Nanobody design against an Arm DNA-binding domain-containing protein

The target is an Arm DNA-binding domain-containing protein from Pseudomonadota, and the sequence used may be a single domain of it. The site combines a helical face, rich in methionine and other nonpolar residues, with neighbouring strands and loops. A structure prediction model supplies every structure and every effect on binding described here, and nothing has been measured.

Target sequence: MAVLTDTKARHIKPDDKPLPHGGITGLTLHPSSVKGRGKWVFRYVSPVTQKRRNAGLGTYPEVSIAEAARTARIMCKMASESIAVWHSNRS

Starting nanobody (VHH): DVQLVESGGGVVQPGGSLRLSCVASGYDGILYLMGWYRQAPGKEREKVAHIDFFGRTYYADSAKGRFTISRDESKNTVYLQMNSLRPEDTAAYYCRAESLSRYRSYWGQGTLVTVSS

In silico complex, binder last:
């Protein structure tokens, strides 16, 4: 599946279907009430509850396609980690 | 900009309880981590507990079994329930939040907890 392009993303309309990212399973750009703007939604399985959950990753275009993808990848990595180890002070 | 506002500190007798709250405002992204640090007089600031975006909790050895961290549904408010308080828990308690997409930590101004008879 082809990865979502800025050309396609910036033409998103309020009545459009959500646009999948195409490179990251569960990452989707949802239309907003304003043409050319959307909300990033990432569907994941909670490592705590084992239920499917949605996370908002911000608004396109302020959050770029690349930024949304990066955030989703990091969330997946962290969700799969063993939590016995304290991950302090990365920031 | 992001602001963290703590509340719930105070003076309590040994064996007592306090509940600290920290509310984040002015943030529209993912606060991956929220948690509590403390600094006692003459000591370095130390981690007490944190909770990640998924709800997984982490406790320093000094807090295990006595303190419980939790996070509300909005993910913008974190609590620290402190039970069985001891004089050595006397410290300024600081809220910390960490943005994943911004690679940045935010700190509150602290709330004082004093445990004394």
């Amino acid at each position: 599946m082809a990865v979502l392009t800025d050309t396609k993303a910036r033409h998103i309309k309020p009545d459009d279907k959500p646009l999948p990212h195409g490179g990251i399973t569960g990452l989707t750009l949802h239309p907003s009430s304003v043409k050319g703007r959307g909300k990033w939604v990432f569907r994941y399985v909670s490592p705590v509850t084992q239920k499917r959950r949605n996370a908002g990753l911000g608004t396109y275009p302020e959050v770029s396609i690349a930024e949304a993808a990066r955030t989703a990848r990091i969330m997946c990595k962290m969700a799969s980690e063993s939590i016995a180890v304290w991950h302090s002070n990365r920031s | 900009d992001v602001q963290l506002v703590e509340s719930g500190g105070g003076v309590v007798q040994p064996g007592g309880s306090l509940r600290l709250s920290c509310v984040a405002s002015g943030y529209d992204g993912i606060l991956y981590l929220m948690g509590w640090y403390r600094q006692a007089p003459g000591k370095e600031r130390e981690k007490v507990a944190h909770i990640d975006f998924f709800g997984r909790t982490y406790y320093a050895d000094s807090a295990k079994g006595r303190f419980t961290i939790s996070r509300d549904e909005s993910k913008n408010t974190v609590y620290l329930q402190m039970n069985s308080l001891r004089p050595e828990d006397t410290a300024a308690y600081y809220c910390r939040a960490e943005s994943l997409s911004r690679y940045r930590s935010y700190w509150g101004q602290g709330t004082l907890v004093t445990v004394s008879s």

Residues are numbered sequentially along each chain, without an antibody numbering scheme. Replacements are always in the binder.

At the start, binder CDR2 covers a largely hydrophobic patch: F53 lies against target Y44, A55 and M75, and F54 against target Y44, P47, M75 and A79. Binder R56 rests on target V48 and hydrogen bonds to the backbone of target M78 and A79, while binder H50 and Y58 meet target W86 and I83, respectively. From the other loops, binder I30 touches target L57, Y32 touches target M78, and L100 touches target I74 and M78. Each trial is made on the running best, initially this design.

Trial 1. F54→A + R96→Y + R104→H makes the modelled interaction much weaker, and the starting design stays. The model cannot place the variant reliably. In CDR3, R96 only grazes target N89 and R104 has no steady partner, so the likeliest cause is in CDR2, where alanine's methyl group cannot cover the surface that the F54 ring does.

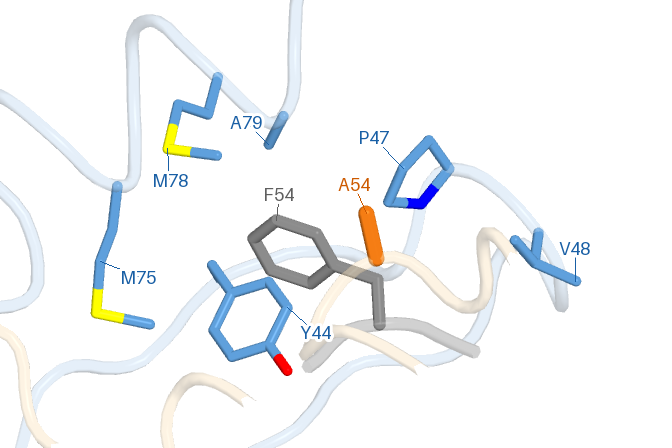
F54→A beside target Y44, P47, M75 and A79, with the old side chain gray, the new one orange and target residues blue. Each close-up shows one of several predicted models, with close polar atoms joined by dashes; the text goes by what most predictions agree on, which may be fewer bonds.

Trial 2. With F53→M + R56→F, predicted affinity is lower, and the pair is dropped. The new contacts are unknown because the pose is uncertain. Methionine trades a flat ring for a flexible chain beside target Y44 and M75, and phenylalanine cannot donate the hydrogen bonds that R56 makes to the target backbone. Either loss could matter.

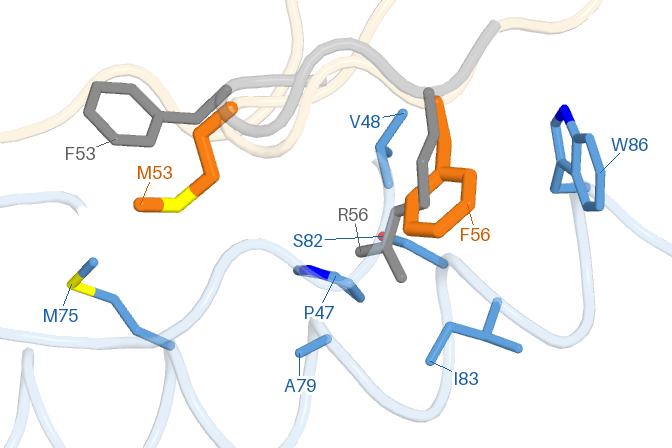
R56→F + F53→M near target P47, V48, M75 and A79.

Trial 3. R56→H + Y58→F + Y103→L ranks lower than the starting design and is not kept. No dependable binding mode emerges. Y58→F preserves the ring that meets target I83, and Y103 in CDR3 only brushes target R70 and I74. Suspicion therefore falls on histidine at 56, which may be too short to reach the backbone of target M78 and A79.

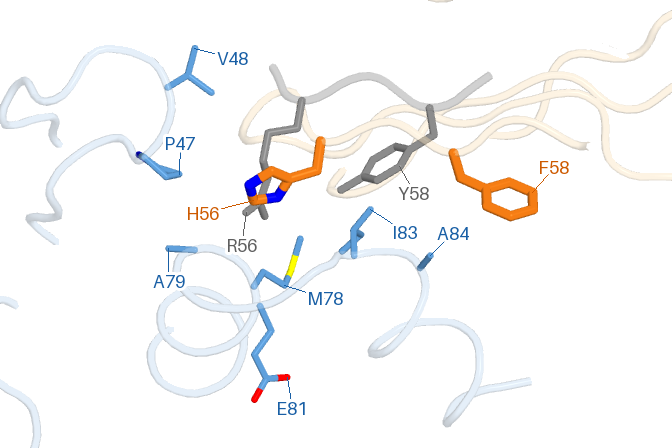
R56→H + Y58→F with target V48, M78, A79 and I83.

Trial 4. I30→Q + F54→I + R104→H gives much lower predicted affinity and is discarded. The model settles on no clear pose. Glutamine puts a polar amide where CDR1 meets target L57, and isoleucine, although hydrophobic, is branched and smaller than the F54 ring. Two nonpolar contacts are altered together, so their shares cannot be separated.

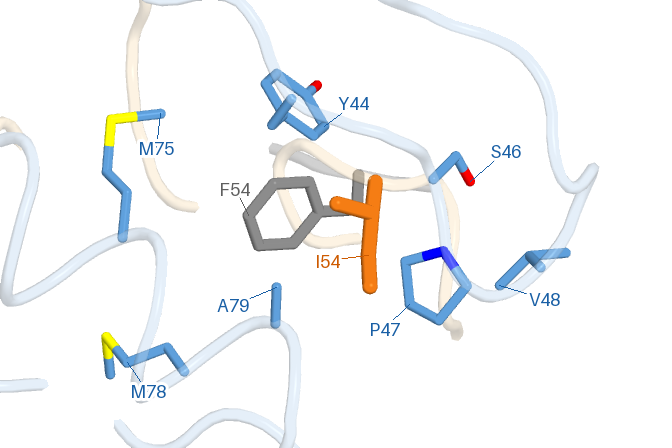
F54→I among target Y44, P47, M75 and A79.

Trial 5. Under F53→Y + F54→P the modelled interaction gets weaker, leaving the running best unchanged. The complex is too uncertain to read. Tyrosine adds a hydroxyl near target A55 and M75, while proline removes the neighbouring ring and restricts the backbone, which may distort the CDR2 turn.

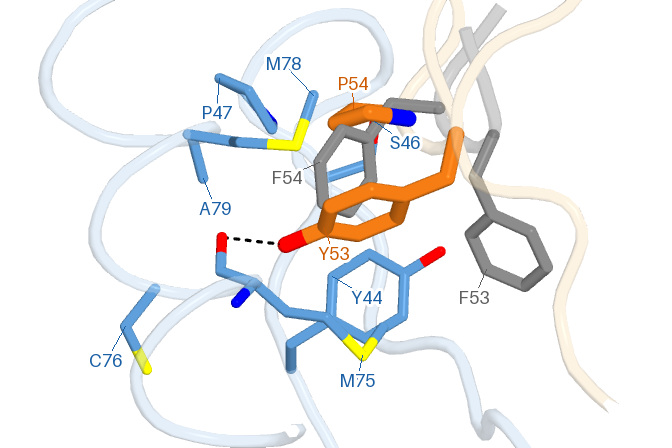
F54→P + F53→Y near target Y44, P47, M75 and A79.

Trial 6. F54→I + Y58→E ranks far lower and is set aside. Again the binder has no reliable placement. Glutamate brings a charge to the position facing target I83, but the replacement shared with trial 4 is F54→I, which suggests that hydrophobicity alone is not enough at 54.

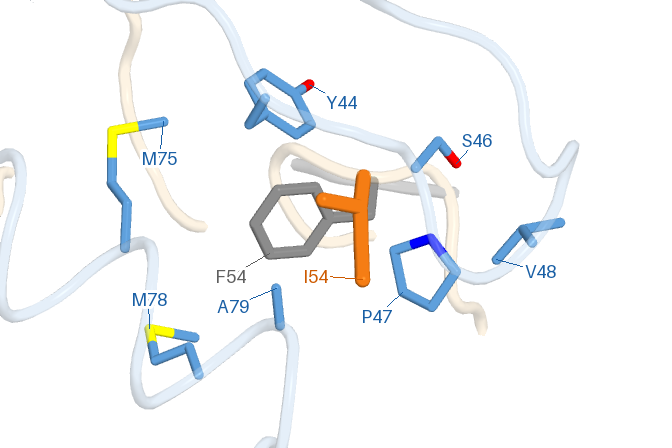
F54→I with target Y44, P47, V48, M75 and A79.

Trial 7. After F54→M + Y103→T + R104→S, predicted affinity is much lower, so the starting design remains. The docking is unresolved. The two CDR3 residues have little contact to lose, which points to position 54. Methionine is close to phenylalanine in size, but presumably cannot supply the same rigid, flat face against target Y44 and P47.

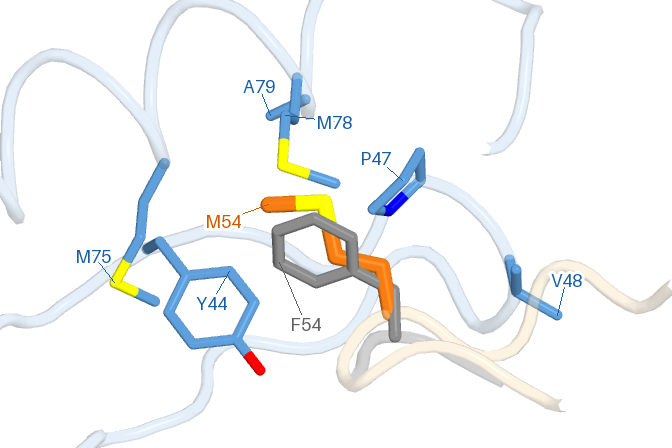
F54→M beside target Y44, P47, M75 and A79.

Trial 8. F54→L + Y58→V weakens the modelled interaction and is not carried forward. There is no trustworthy pose to inspect. Both CDR2 rings become smaller aliphatic groups, which probably cover less of the target around Y44 and I83.

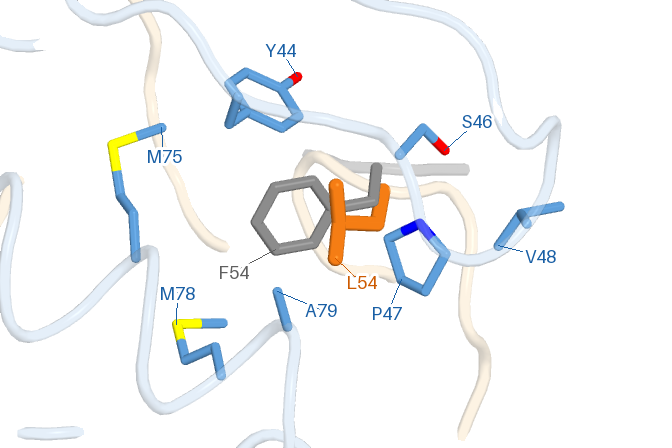
F54→L near target Y44, P47, M75 and A79.

Trial 9. Y32→F + F53→H ranks higher and becomes the running best. In CDR1, F32 keeps the contact with target M78 and adds target M75, plausibly because a ring without a hydroxyl suits these methionines. H53 only skims target Y44, A55 and M75, where F53 was packed, and binder D52 now meets target A84. Neither replacement is tested alone, but phenylalanine is evidently not essential at 53.

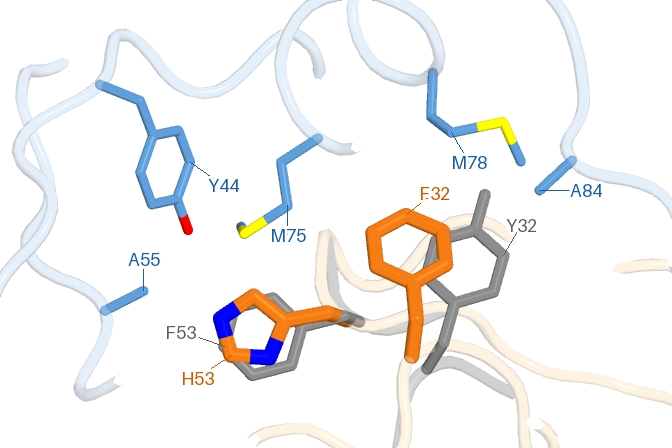
F53→H + Y32→F with target Y44, A55, M75 and M78.

Trial 10. With D28→S + L33→Y + S101→A, predicted affinity is higher, and all three are carried forward. In CDR1, D28 holds a negative charge close to target E62. Neutral S28 hydrogen bonds to that glutamate instead, keeps the bonds to target T59 and adds a backbone-to-backbone bond with target G58. Y33 retains leucine's packing on target V85 and W86 and also bonds to the V85 backbone.

In CDR3, A101 gives up serine's hydrogen bond to target E67, but keeps the backbone bond to target R70 and packs against target T71. Binder Y27 picks up E67, I30 reaches T71, and E98 bonds to target W86 while losing the target H87 backbone. Binder K47 and D52 lose their packing. Relief of charge repulsion is a plausible contributor, though the gain belongs to the whole set.

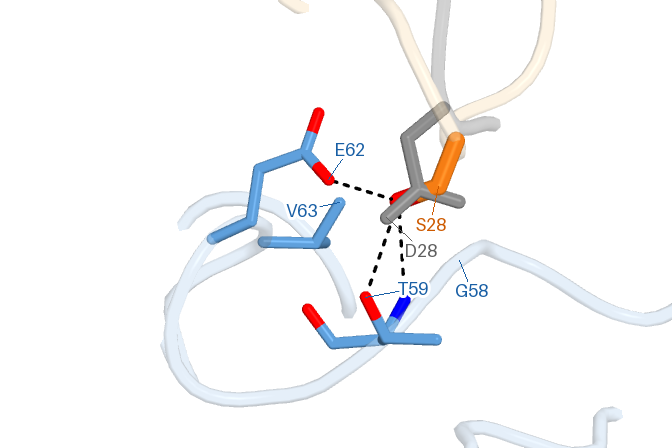
D28→S beside target G58, T59, E62 and V63.

Trial 11. Y33→I + F54→I + R56→D makes the modelled interaction far weaker, and the trial 10 design stays. The model loses confidence in the pose. I33 has no hydroxyl for the target V85 backbone, and I54 lacks the ring that by now also touches target M78. Aspartate at 56 is short and cannot donate hydrogen bonds to the backbone of target M78 and E81 as arginine does.

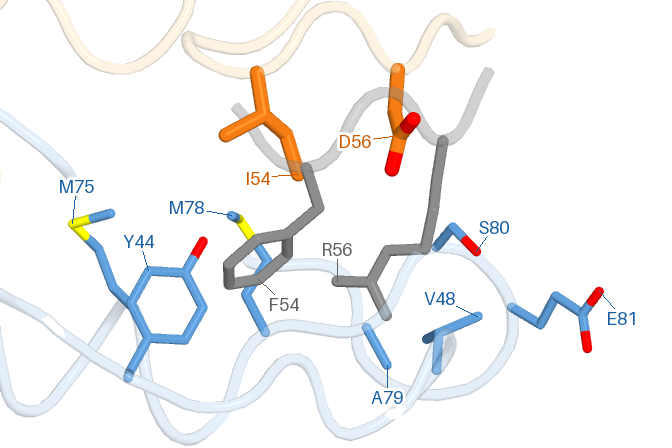
F54→I + R56→D near target Y44, V48, M78 and E81.

Trial 12. Y58→E + E98→D leaves predicted affinity about the same and is not adopted. Y58 has no steady contact in the running best, whereas E58 lies against target I83 and W86, and binder D52 also reaches I83. The shorter D98 loses glutamate's hydrogen bond and packing with W86. These changes may cancel, or both positions may matter little. Tolerance of E58 here supports blaming F54→I in trial 6, although the background differs.

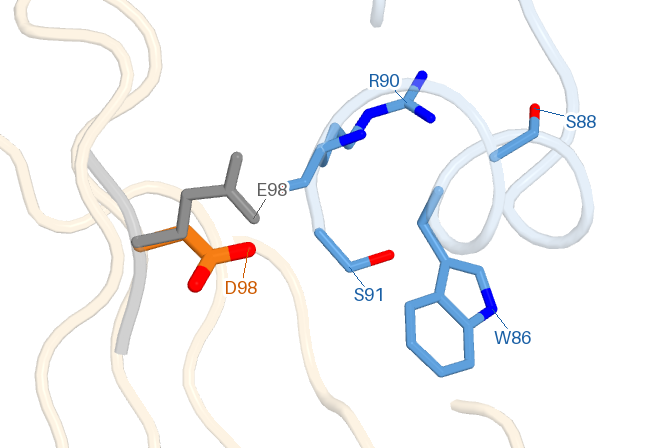
E98→D with target W86, S88 and R90.

Trial 13. G29→Y + H50→Y + R56→Y ranks far lower and is dropped. The binder shifts on the target. Y29 packs on target V63, Y50 loses histidine's contact with target W86, and Y56 lies on target P47, V48 and I83 without arginine's backbone bonds. Binder S28 trades its earlier bonds to target T59 for a backbone-to-backbone one, and Y27 lets go of target E67. Binder Y33 and K47 reach target R90, but the new contacts apparently do not make up for the lost hydrogen bonds.

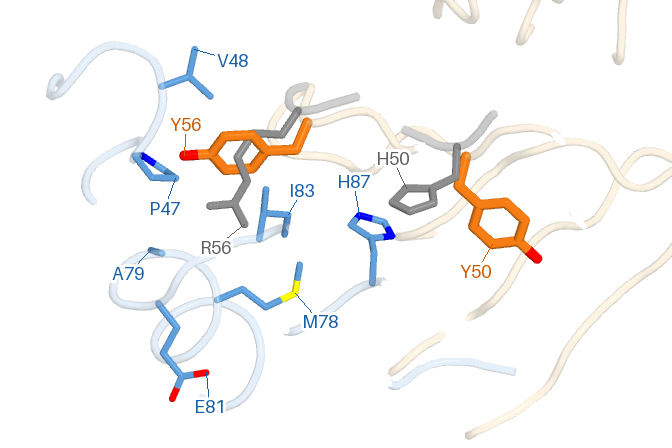
R56→Y + H50→Y near target P47, V48, M78, E81 and I83.

Trial 14. I30→L + E98→D + Y103→R strengthens the modelled interaction, giving a new running best. L30 keeps isoleucine's contacts with target L57 and T71 and extends to target M75, while binder H53 settles against target A55. D98 again loses target W86, and position 103 has no steady partner before or after. Binder Y33 loses its backbone bond, H50 leaves W86, and R96 comes close to the like-charged target R90. Leucine's fit is the most visible explanation, but it is not isolated.

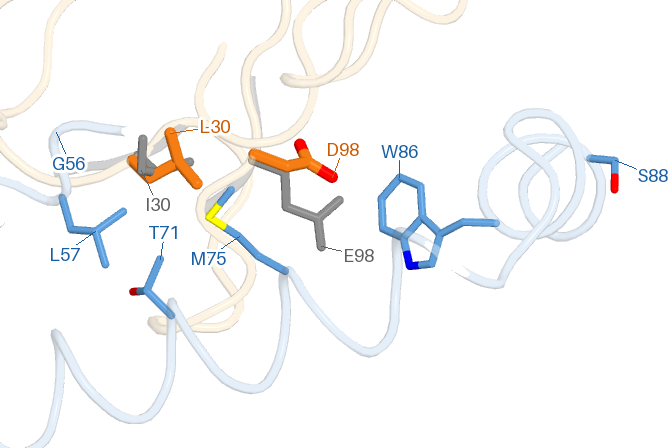
I30→L + E98→D with target L57, T71, M75 and W86.

Trial 15. For F54→L + R96→F + D98→E, predicted affinity is much lower, so the trial 14 design is retained. F96 removes the repulsion with target R90 and E98 forms a salt bridge to it. However, L54 holds only target Y44 and P47, losing M75, M78 and A79. The pose moves, with binder F32 gaining target T71, I74 and M75 while S28 loses target G58 and the T59 backbone. Better charge pairing seems unable to offset a poorly filled hydrophobic patch.

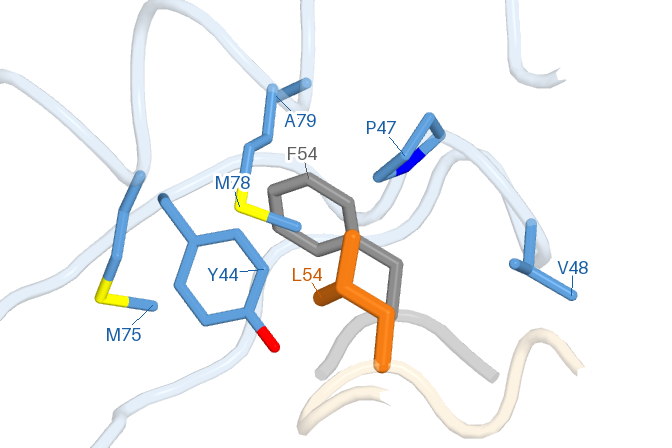
F54→L among target Y44, P47, M75, M78 and A79.

Trial 16. H50→L + Y58→F + R96→K ranks about level with the running best, which stays. L50 packs on target W86, where H50 only grazed target I83, and F58 gains both I83 and W86. K96 is clear of target R90 and just brushes target N89. Binder Y33 and K47 add contacts around target V85 and W86. The contacts do not explain why all this brings no predicted gain.

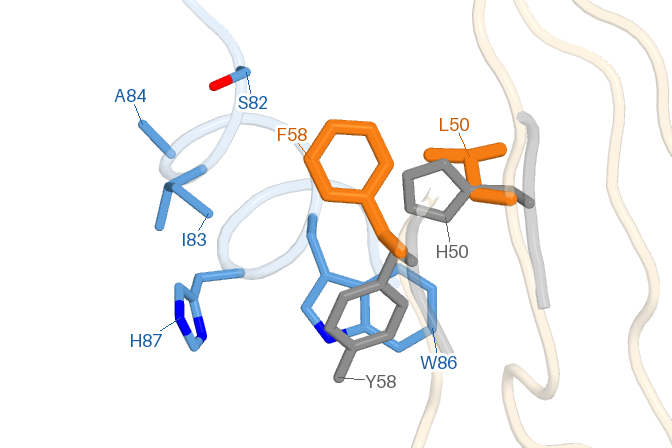
Y58→F + H50→L near target I83, A84 and W86.

The overall best is the trial 14 design, which ranks far higher than the start and has a confidently predicted interface. It carries D28→S + I30→L + Y32→F + L33→Y + F53→H + E98→D + S101→A + Y103→R.

Final sequence: DVQLVESGGGVVQPGGSLRLSCVASGYSGLLFYMGWYRQAPGKEREKVAHIDHFGRTYYADSAKGRFTISRDESKNTVYLQMNSLRPEDTAAYYCRADSLARRRSYWGQGTLVTVSS

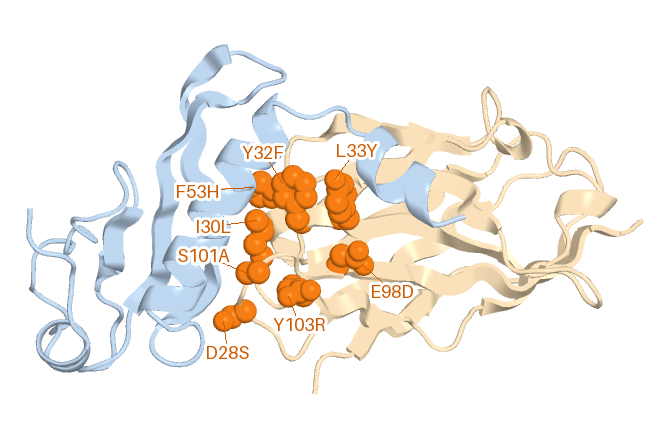
The whole final complex, with the target pale blue, the binder pale orange and side chains that differ from the start as orange spheres.

The predictions favor a binder that keeps phenylalanine at 54, against target Y44, P47, M75, M78 and A79, and arginine at 56, whose length and hydrogen bond donors suit the backbone of target M78 and E81. Every variant altering either ranks lower, though always with other replacements present. Nonpolar L30, F32, L100 and A101 cover target L57 and the helical face from T71 to M78, with histidine accommodated at 53 and Y33 resting on target W86.

At the edges, the predictions favor a small, neutral hydrogen-bonding residue at 28 for target G58 and T59. Binder Y27 and R102 supply a hydrogen bond and a salt bridge to target E67, and framework Y37 bonds to target R90. Positions 58, 98 and 103 appear more tolerant, and extra packing around target I83 and W86 shows no clear predicted benefit. The changes to avoid are losing the ring at 54, losing arginine at 56 and, more tentatively, placing an acidic side chain beside target E62.